Designing an antibody against an archaeal SUI1 homolog

The target is the protein translation factor SUI1 homolog from Methanopyrus kandleri. The binding site lies mostly on its strands, with adjoining loops and a lysine from a helix.

Target sequence: MQEDDICPVCGLPKELCVCEEVSKETVEKIKIYTEQVRPGKVVTIIEGLDDAGIDLQELASKLKRECACGGTAKEGKIILQGDHRNKVREFLIKKEGFSEDAIEVT

Starting antibody Fv: VH: EVQLVQSGAEVKKPGESLKISCKGSGYTFTEYEIGWVRQMPGKGLEWMGDIYPDNSDTTYSEKFKVQVTISADKSISTAYLQWSSLKASDTAMYYCARGPPFTYSDDEGGFQYWGQGTLVTVSS VL: DIVMTQTPLSLSVTPGQPASISCRSSQSLLFKGGINFLHWYLQKPGQSPQLLIYKASNRASGVPDRFSGSGSGTDFTLKISRVEAEDVGVYYCSQDYTDPDTFGQGTKVEIK

Backbone model:
């Protein structure tokens, strides 16, 4: 089927198409950051996941186990108790297959 | 509708153990802290500690740290306050209250919902 | 620990008249973003406490607009523009800026 071999965005054969690679670079980055919510209390916030087709509740459950912390998924974000920026980044790369370039940790 | 329903009044003797409960409903129990507040007869409010039920992260007032245990069972949306050995000075009203969520939220603060209280009377 | 000091400790008000309660903290409750971790509660006779005002100036759901909160840092005020019979009880300020949470001593408001 010739229709299945053509990228609908750029019109090239799929084996020559780089739209998915370009789309990954143009997709809003996953942002991982902390916010201090009270003196001495921080949360880790992961946002930018809505466009990735990910079940946020399931991912939040995995991250809570990985980080041994509390947390929830709400309004397109995952929010974890404490500062887990490094563990979250590593988990997204190693277990969920995200590119390092798709993730911004601040 | 958010509700916190506490276990009934208790009459105990010094040295006895006690575990009182606070069952939350009408909200996601694991998203919010549950605090315990003591009110001695004719006195004001004293914060005893709180728990985040999702992972049982618990904070105690130093005054109460060795006197009580705060715990939760998230599978039944229930928090507990427990004494291993009651004293007459533990006679008081005990409230549970829902604190703000640990998630970032500008629209919430303080103890928004309170249980009806559990009167604990400890006398010889 | 942050000490919360309320004044007056007792207040007798003619119905329809304003009332004002002061709460002072031993250290600033002001956090980044202009947020004060100061809350006001009313405990009516024989009832559980109820939240009136959170974060210094925000009315909790269902609280009449005759109640207002103001102040920042260490000095806070709760105002009742026209006291009604249902407003009697003990008013508490509290902070959850740092552990432990602390309450003021309470202000008993009654109708004369």
């Amino acid at each position: 089927m010739q229709e299945d071999d053509i990228c609908p965005v750029c019109g090239l054969p799929k084996e020559l198409c780089v739209c998915e690679e370009v789309s990954k670079e143009t997709v809003e980055k996953i942002k991982i950051y902390t916010e201090q919510v009270r003196p001495g209390k921080v949360v880790t916030i992961i946002e930018g996941l809505d466009d990735a087709g990910i079940d946020l509740q399931e991912l939040a459950s995995k991250l809570k186990r990985e980080c041994a912390c509390g947390g929830t998924a709400k309004e397109g974000k995952i929010i974890l108790q404490g500062d887990h920026r490094n563990k979250v980044r590593e988990f997204l790369i190693k277990k969920e297959g995200f590119s390092e370039d798709a993730i911004e940790v601040t | 509708e958010v509700q916190l329903v506490q276990s009934g009044a208790e009459v105990k003797k010094p040295g006895e153990s006690l575990k009182i409960s606070c069952k939350g409903s009408g909200y996601t129990f694991t998203e919010y802290e549950i605090g315990w507040v003591r009110q001695m007869p004719g006195k004001g409010l004293e914060w005893m500690g709180d728990i985040y039920p999702d992972n049982s992260d618990t904070t105690y007032s130093e005054k109460f740290k060795v006197q009580v245990t705060i715990s939760a069972d998230k599978s039944i949306s229930t928090a507990y306050l427990q004494w291993s050995s009651l004293k007459a000075s533990d006679t008081a009203m005990y409230y549970c209250a829902r604190g703000p969520p640990f998630t970032y939220s500008d629209d919430e603060g303080g103890f928004q919902y309170w249980g009806q209280g559990t009167l604990v009377t400890v006398s010889s | 620990d942050i000490v919360m000091t309320q004044t007056p400790l007792s207040l007798s008000v003619t119905p329809g008249q304003p009332a004002s309660i002061s709460c002072r903290s031993s250290q600033s409750l002001l956090f980044k973003g202009g947020i004060n971790f100061l809350h006001w509660y009313l405990q009516k006779p024989g009832q559980s406490p109820q939240l009136l005002i959170y974060k210094a100036s925000n009315r909790a759901s269902g609280v009449p607009d005759r109640f207002s909160g103001s102040g920042s840092g260490t000095d806070f005020t709760l105002k009742i523009s026209r006291v009604e019979a249902e407003d009697v009880g003990v008013y508490y300020c509290s902070q959850d800026y740092t552990d432990p949470d602390t309450f003021g001593q309470g202000t008993k408001v009654e109708i004369k």

Antibody residues carry the prefix H: for the heavy chain or L: for the light chain, and target residues have no prefix. Numbering is sequential along each chain. All structures and binding effects here are computed, and none has been tested by experiment.

In the starting model, H:F102 of CDR-H3 lies against V43, G71, T72, I79, L80 and Q81. In CDR-H2, H:D54 forms a salt bridge with K64, while H:N55 and H:D57 hydrogen-bond to Q81. H:E31 of CDR-H1 pairs with K74, and L:F31 of CDR-L1 covers Q36 through P39. Each variant is compared with the parent sequence, meaning the best design so far.

What happens with H:T103M and L:F37W?

Prediction: The variant scores far below the parent sequence. In CDR-H3, methionine extends beyond threonine's contact with I79 to G71, T72, L80 and Q81, while the CDR-L1 tryptophan stays against R38. The antibody shifts and loses its salt bridges to K64 and K74, although H:E33 gains one to R38. Methionine may be competing for the surface under H:F102.

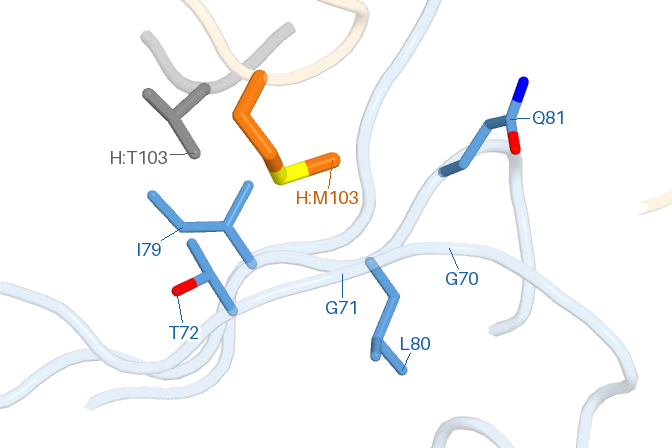
H:T103M is shown near T72, I79 and Q81, with the old side chain gray, the new one orange and target residues blue. Each close-up shows one of several predicted models, with close polar atoms joined by dashes; the description keeps to bonds found in a majority of the models.

How do H:N55M, L:F31T and L:D99W fare?

Prediction: The effect is strongly negative. The complex cannot be modelled reliably, so the new contacts are unknown. The mutations remove the amide that bonds to Q81, the ring covering Q36 through P39 and a CDR-L3 acid that grazes K41, any of which could matter.

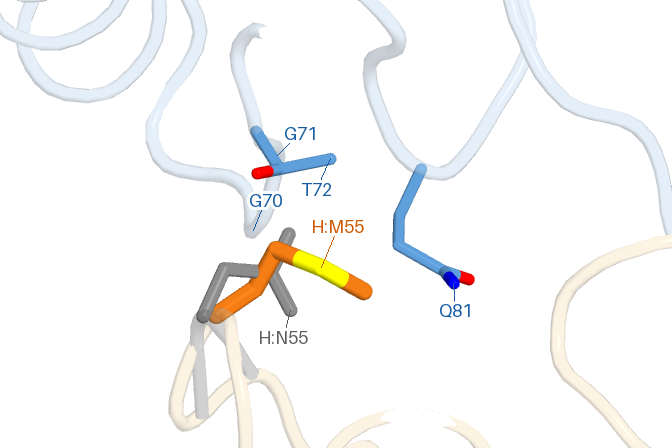
H:N55M appears near G70 and Q81, with the old binder laid onto the new pose.

What do H:F102V and L:K32Q do?

Prediction: The modelled interaction gets weaker. Valine retains G71, T72 and Q81 but loses V43, I79 and L80, probably because it is too short to span these hydrophobic residues. L:Q32 trades side-chain packing for a hydrogen bond to the Q36 backbone, and the salt bridge to K74 disappears.

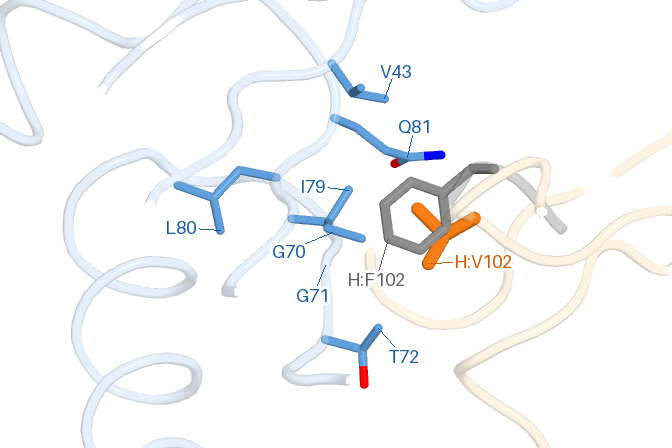
H:F102V is shown with V43, T72, I79, L80 and Q81.

What follows from H:E33W, H:F102M and L:F31Y?

Prediction: The modelled interface deteriorates. Methionine keeps G71, I79 and Q81 but gives up V43, T72 and L80, suggesting that a flexible chain covers this surface less well than a flat ring. H:W33 only brushes K41 and Q81, where glutamate had no steady partner. L:Y31 adds a hydrogen bond to Q36 but loses V37.

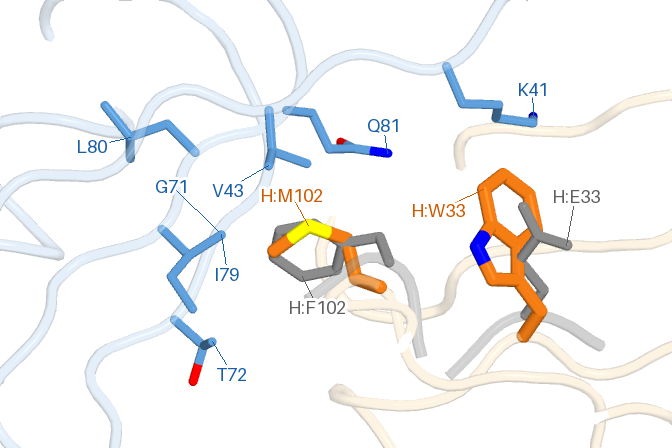
H:F102M and H:E33W appear with K41, V43, I79 and Q81.

What does H:T103W do alone?

Prediction: The variant scores slightly above the parent sequence and replaces it. Threonine touches only I79, whereas tryptophan also rests against T72 and K74. Its broad ring plausibly covers the nonpolar parts of those side chains, and unlike the earlier methionine it extends toward K74 instead of L80 and Q81.

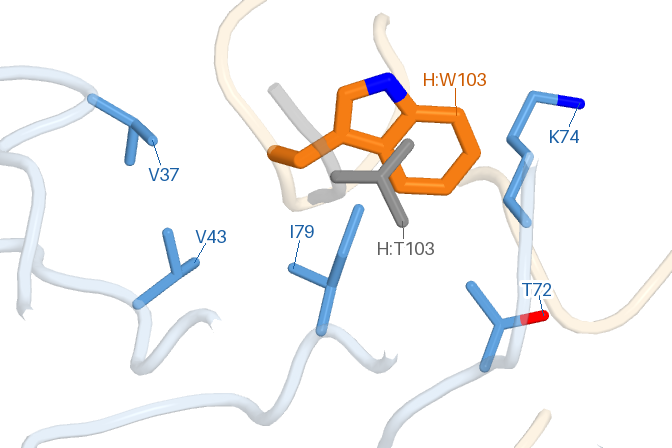
H:T103W is shown beside T72, K74 and I79.

How does the design respond to H:D54L and H:Y104M?

Prediction: Modelled binding is reduced. Leucine lies against C69 and G70 but cannot reproduce aspartate's salt bridge to K64 or its hydrogen bond to the G71 backbone. The H:E31 link to K74 and the H:N55 bond to Q81 also go. H:M104 contacts V37 as tyrosine does, so the lost polar contacts seem the likelier cause.

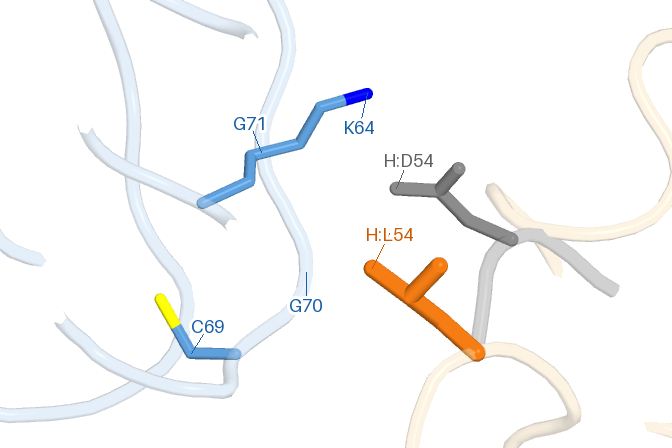
H:D54L appears with K64, C69, G70 and G71.

What comes of pairing H:D54Y with L:F31D?

Prediction: This variant scores below the parent sequence. Tyrosine, like leucine, exchanges the bonds to K64 and G71 for contact with C69 and G70, and the same links to K74 and Q81 vanish. L:D31 retains only P39 from the stretch that phenylalanine covers. New salt bridges from H:E33 to K41 and L:D96 to R38 apparently do not compensate.

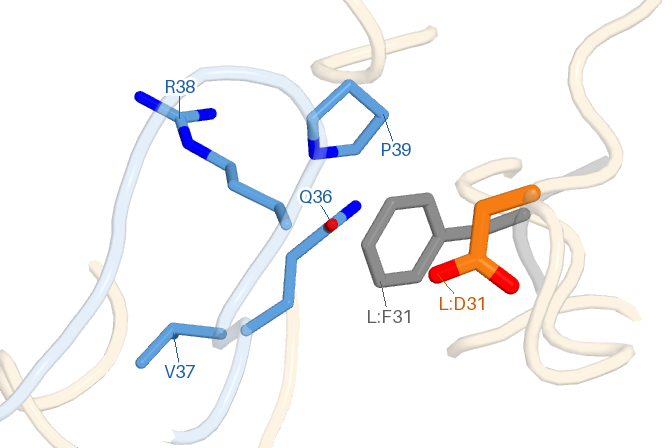
L:F31D is shown along Q36, V37, R38 and P39.

What is the effect of H:Y104V, L:K32D and L:F37L?

Prediction: The modelled interface improves, and all three mutations enter the parent sequence. Valine preserves the V37 contact with less bulk. L:D32 loses lysine's faint contact with Q36, L:L37 only skims R38 and P39 where phenylalanine leaned on R38, and H:W103 leaves T72. These contacts do not explain the gain, though replacing lysine with an acid may suit a site rich in positive charge.

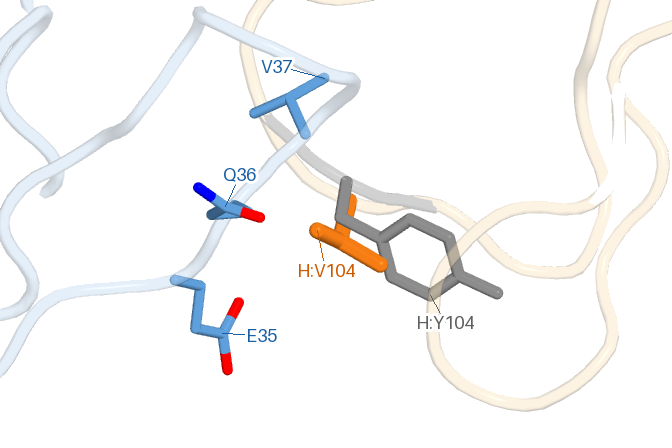
H:Y104V appears beside E35, Q36 and V37.

Where do H:Y52S, L:D96Q and L:T98P leave the design?

Prediction: Modelled binding is essentially unchanged, and the parent sequence stays. In CDR-H2, serine hydrogen-bonds to Q81 in place of tyrosine's packing. CDR-L3 loosens around R38: L:Q96 loses a backbone hydrogen bond, L:P98 loses a glancing contact and L:D99 loses its salt bridge. New salt bridges from H:E33 to R38 and K41 may balance this.

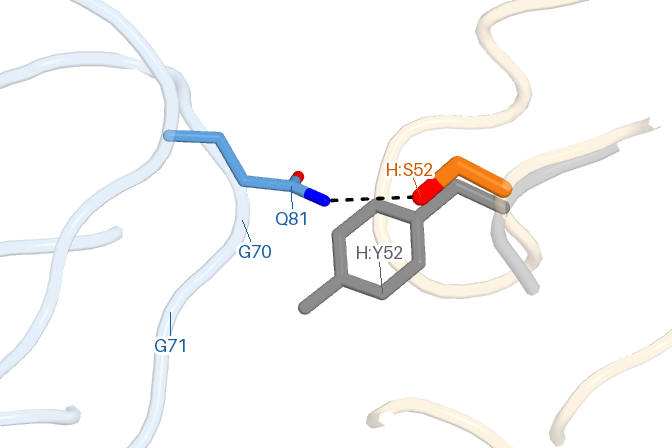
H:Y52S is shown with G70, G71 and Q81.

How do H:D57Y and L:Y97E compare with the parent sequence?

Prediction: The modelled interaction gets much weaker. H:Y57 loses aspartate's marginal contact with Q81, while L:E97 still meets P39. Elsewhere, H:N55 leaves G70 and L:D99 releases R38, as H:E33 gains salt bridges. Glutamate may be a poorer partner for proline than an aromatic ring, but the contacts hardly account for so large a drop.

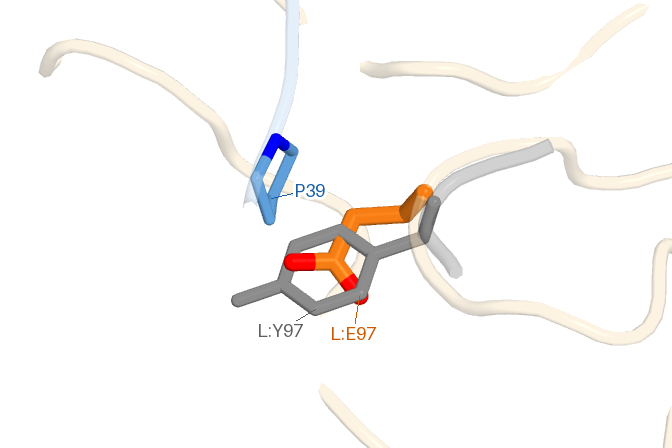
L:Y97E appears next to P39.

What happens when H:D54E accompanies H:N55Y?

Prediction: The variant scores about level with the parent sequence and is not kept. Glutamate rests on G70 without the bonds to K64 and G71, and tyrosine moves to A68 and C69 from asparagine's place at G70 and Q81. H:F102 swaps V43 for L80, H:W103 regains T72 and H:E33 pairs with R38. The original CDR-H2 bonds thus appear replaceable in some settings.

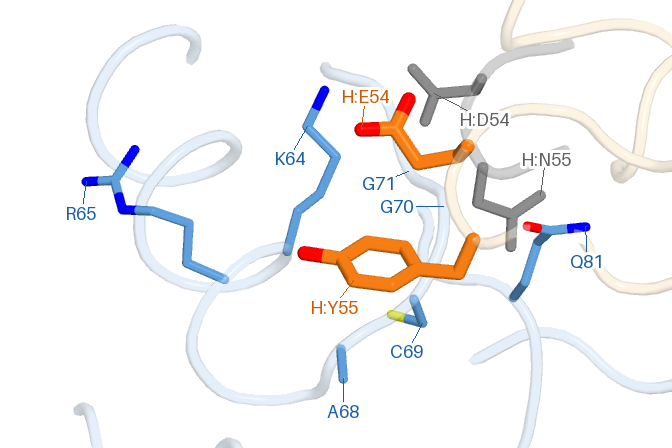
H:N55Y and H:D54E are shown with K64, A68, C69, G70 and Q81.

And what if H:D54E comes with H:N55Q and L:F31S?

Prediction: The effect is negative. Here glutamate keeps the K64 salt bridge but not the G71 bond, and glutamine bonds to the backbone of A68 and C69 instead of to Q81. H:Y52 also leaves Q81. Serine holds none of phenylalanine's contacts from Q36 through P39, a plausible source of the loss.

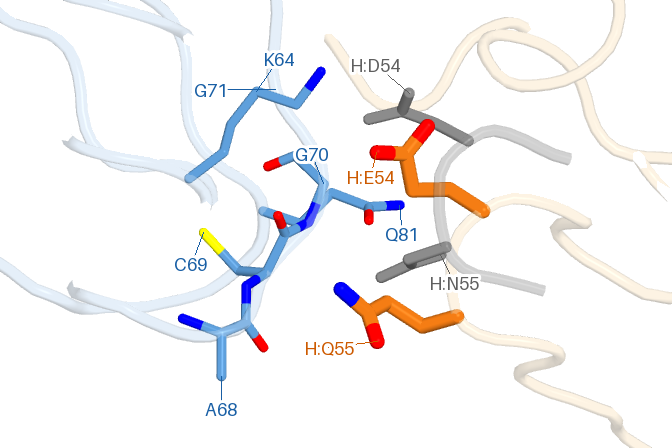
H:N55Q and H:D54E appear with K64, A68, C69, G70 and Q81.

What do H:E31W and H:Y52L bring?

Prediction: The modelled interaction gets stronger, and this variant becomes the parent sequence. Tryptophan keeps glutamate's hydrogen bond and packing at T72, and lies along K74 instead of forming a salt bridge. Its ring may suit the lysine's hydrocarbon stem. Leucine maintains tyrosine's contact with Q81 in a smaller volume. Either mutation, or both, could supply the gain.

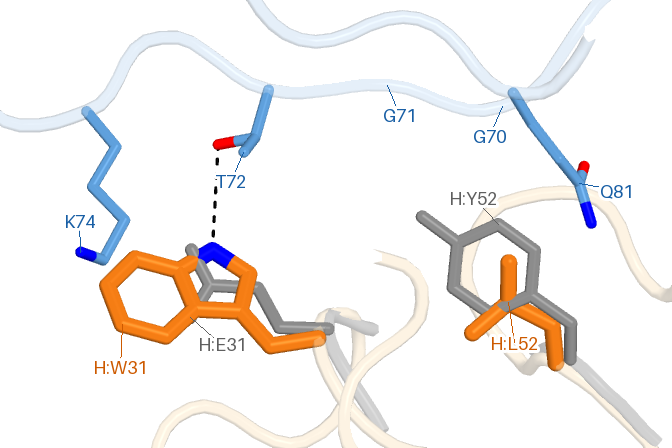
H:E31W and H:Y52L are shown with T72, K74 and Q81.

What results from the reversal H:L52Y together with H:V104L?

Prediction: Modelled binding is reduced. Tyrosine adds G70 to the Q81 contact, and leucine adds E35 to V37. However, H:W31 loses its hold on T72 and H:W103 leaves I79. The larger side chains may gain their own contacts at the cost of unseating the tryptophans.

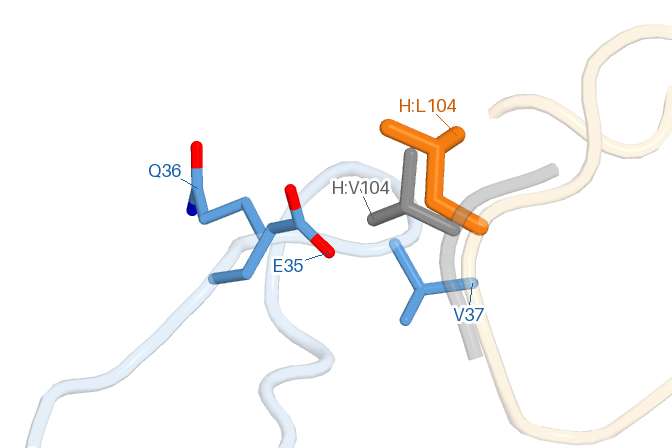
H:V104L appears alongside E35, Q36 and V37.

How does a variant with H:W31D, L:G33Y and L:A60Y perform?

Prediction: It scores below the parent sequence. Aspartate preserves the hydrogen bond to T72 but loses the ring's packing against T72 and K74, and forms no salt bridge in return. Neither light-chain position, in CDR-L1 and CDR-L2 respectively, has a stable target contact before or after, which points tentatively to the missing tryptophan.

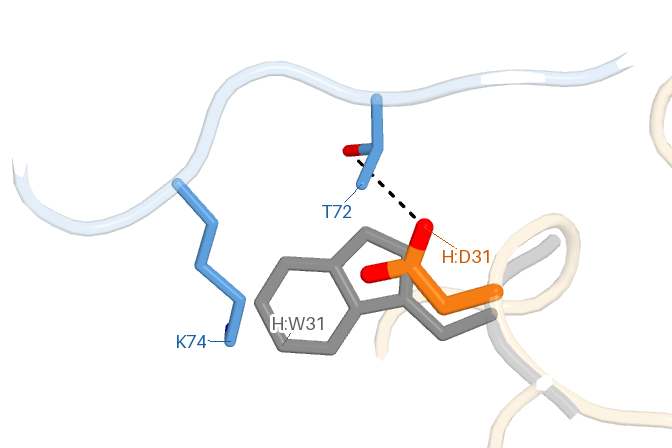
H:W31D is shown beside T72 and K74.

What is the outcome of H:N55Q, H:F102S and L:L37F?

Prediction: The modelled interface deteriorates sharply. Serine gives up G71, T72 and I79, touching Q81 and making a backbone hydrogen bond there. Glutamine turns from G70 and Q81 to the backbone of C67 and A68, while L:F37 settles against R38. The antibody shifts, carrying H:W31 from T72 and K74 to K64 and G70. Removing the H:F102 ring probably contributes to this rearrangement.

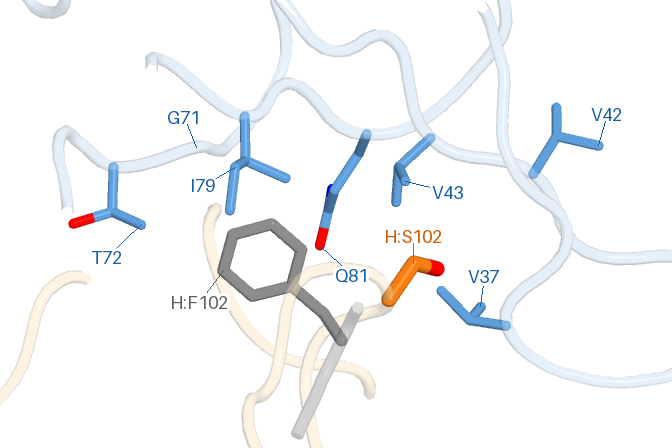
H:F102S appears with G71, T72, I79 and Q81.

The best design overall carries H:E31W, H:Y52L, H:T103W, H:Y104V, L:K32D and L:F37L. Its predicted binding is greatly improved over the start, and its interface is modelled with confidence, although the framework residue H:K74 sits near the like-charged target residue K64.

Final sequence: VH: EVQLVQSGAEVKKPGESLKISCKGSGYTFTWYEIGWVRQMPGKGLEWMGDILPDNSDTTYSEKFKVQVTISADKSISTAYLQWSSLKASDTAMYYCARGPPFWVSDDEGGFQYWGQGTLVTVSS VL: DIVMTQTPLSLSVTPGQPASISCRSSQSLLFDGGINLLHWYLQKPGQSPQLLIYKASNRASGVPDRFSGSGSGTDFTLKISRVEAEDVGVYYCSQDYTDPDTFGQGTKVEIK

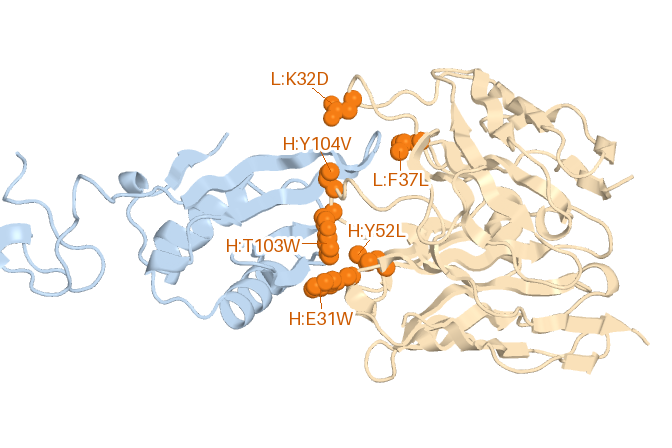
The whole final complex is shown with the target pale blue, the binder pale orange and side chains that differ from the start as orange spheres.

Against this target, the predictions favor broad aromatic side chains over the strand surface at G71, T72, K74 and I79, supplied by H:F102, H:W103 and H:W31. They also favor L:F31 across Q36 through P39, with L:Y97 beside the proline. Compact hydrophobic residues suffice nearby, with H:L52 at Q81 and H:V104 at V37. Only H:T103W is examined alone, so the other preferences are inferred from combinations.

Around these rings, the favored design places acids opposite basic residues, H:D54 at K64 and L:D99 at R38, and offers Q81 hydrogen bonds from H:N55 and H:D57. This polar rim tolerates some exchange. The predictions argue against shrinking H:F102 or H:W31, replacing L:F31, putting leucine or tyrosine in place of H:D54, or combining H:D57Y with L:Y97E. They also caution against side chains that add local contacts while the rest of the interface slips out of position.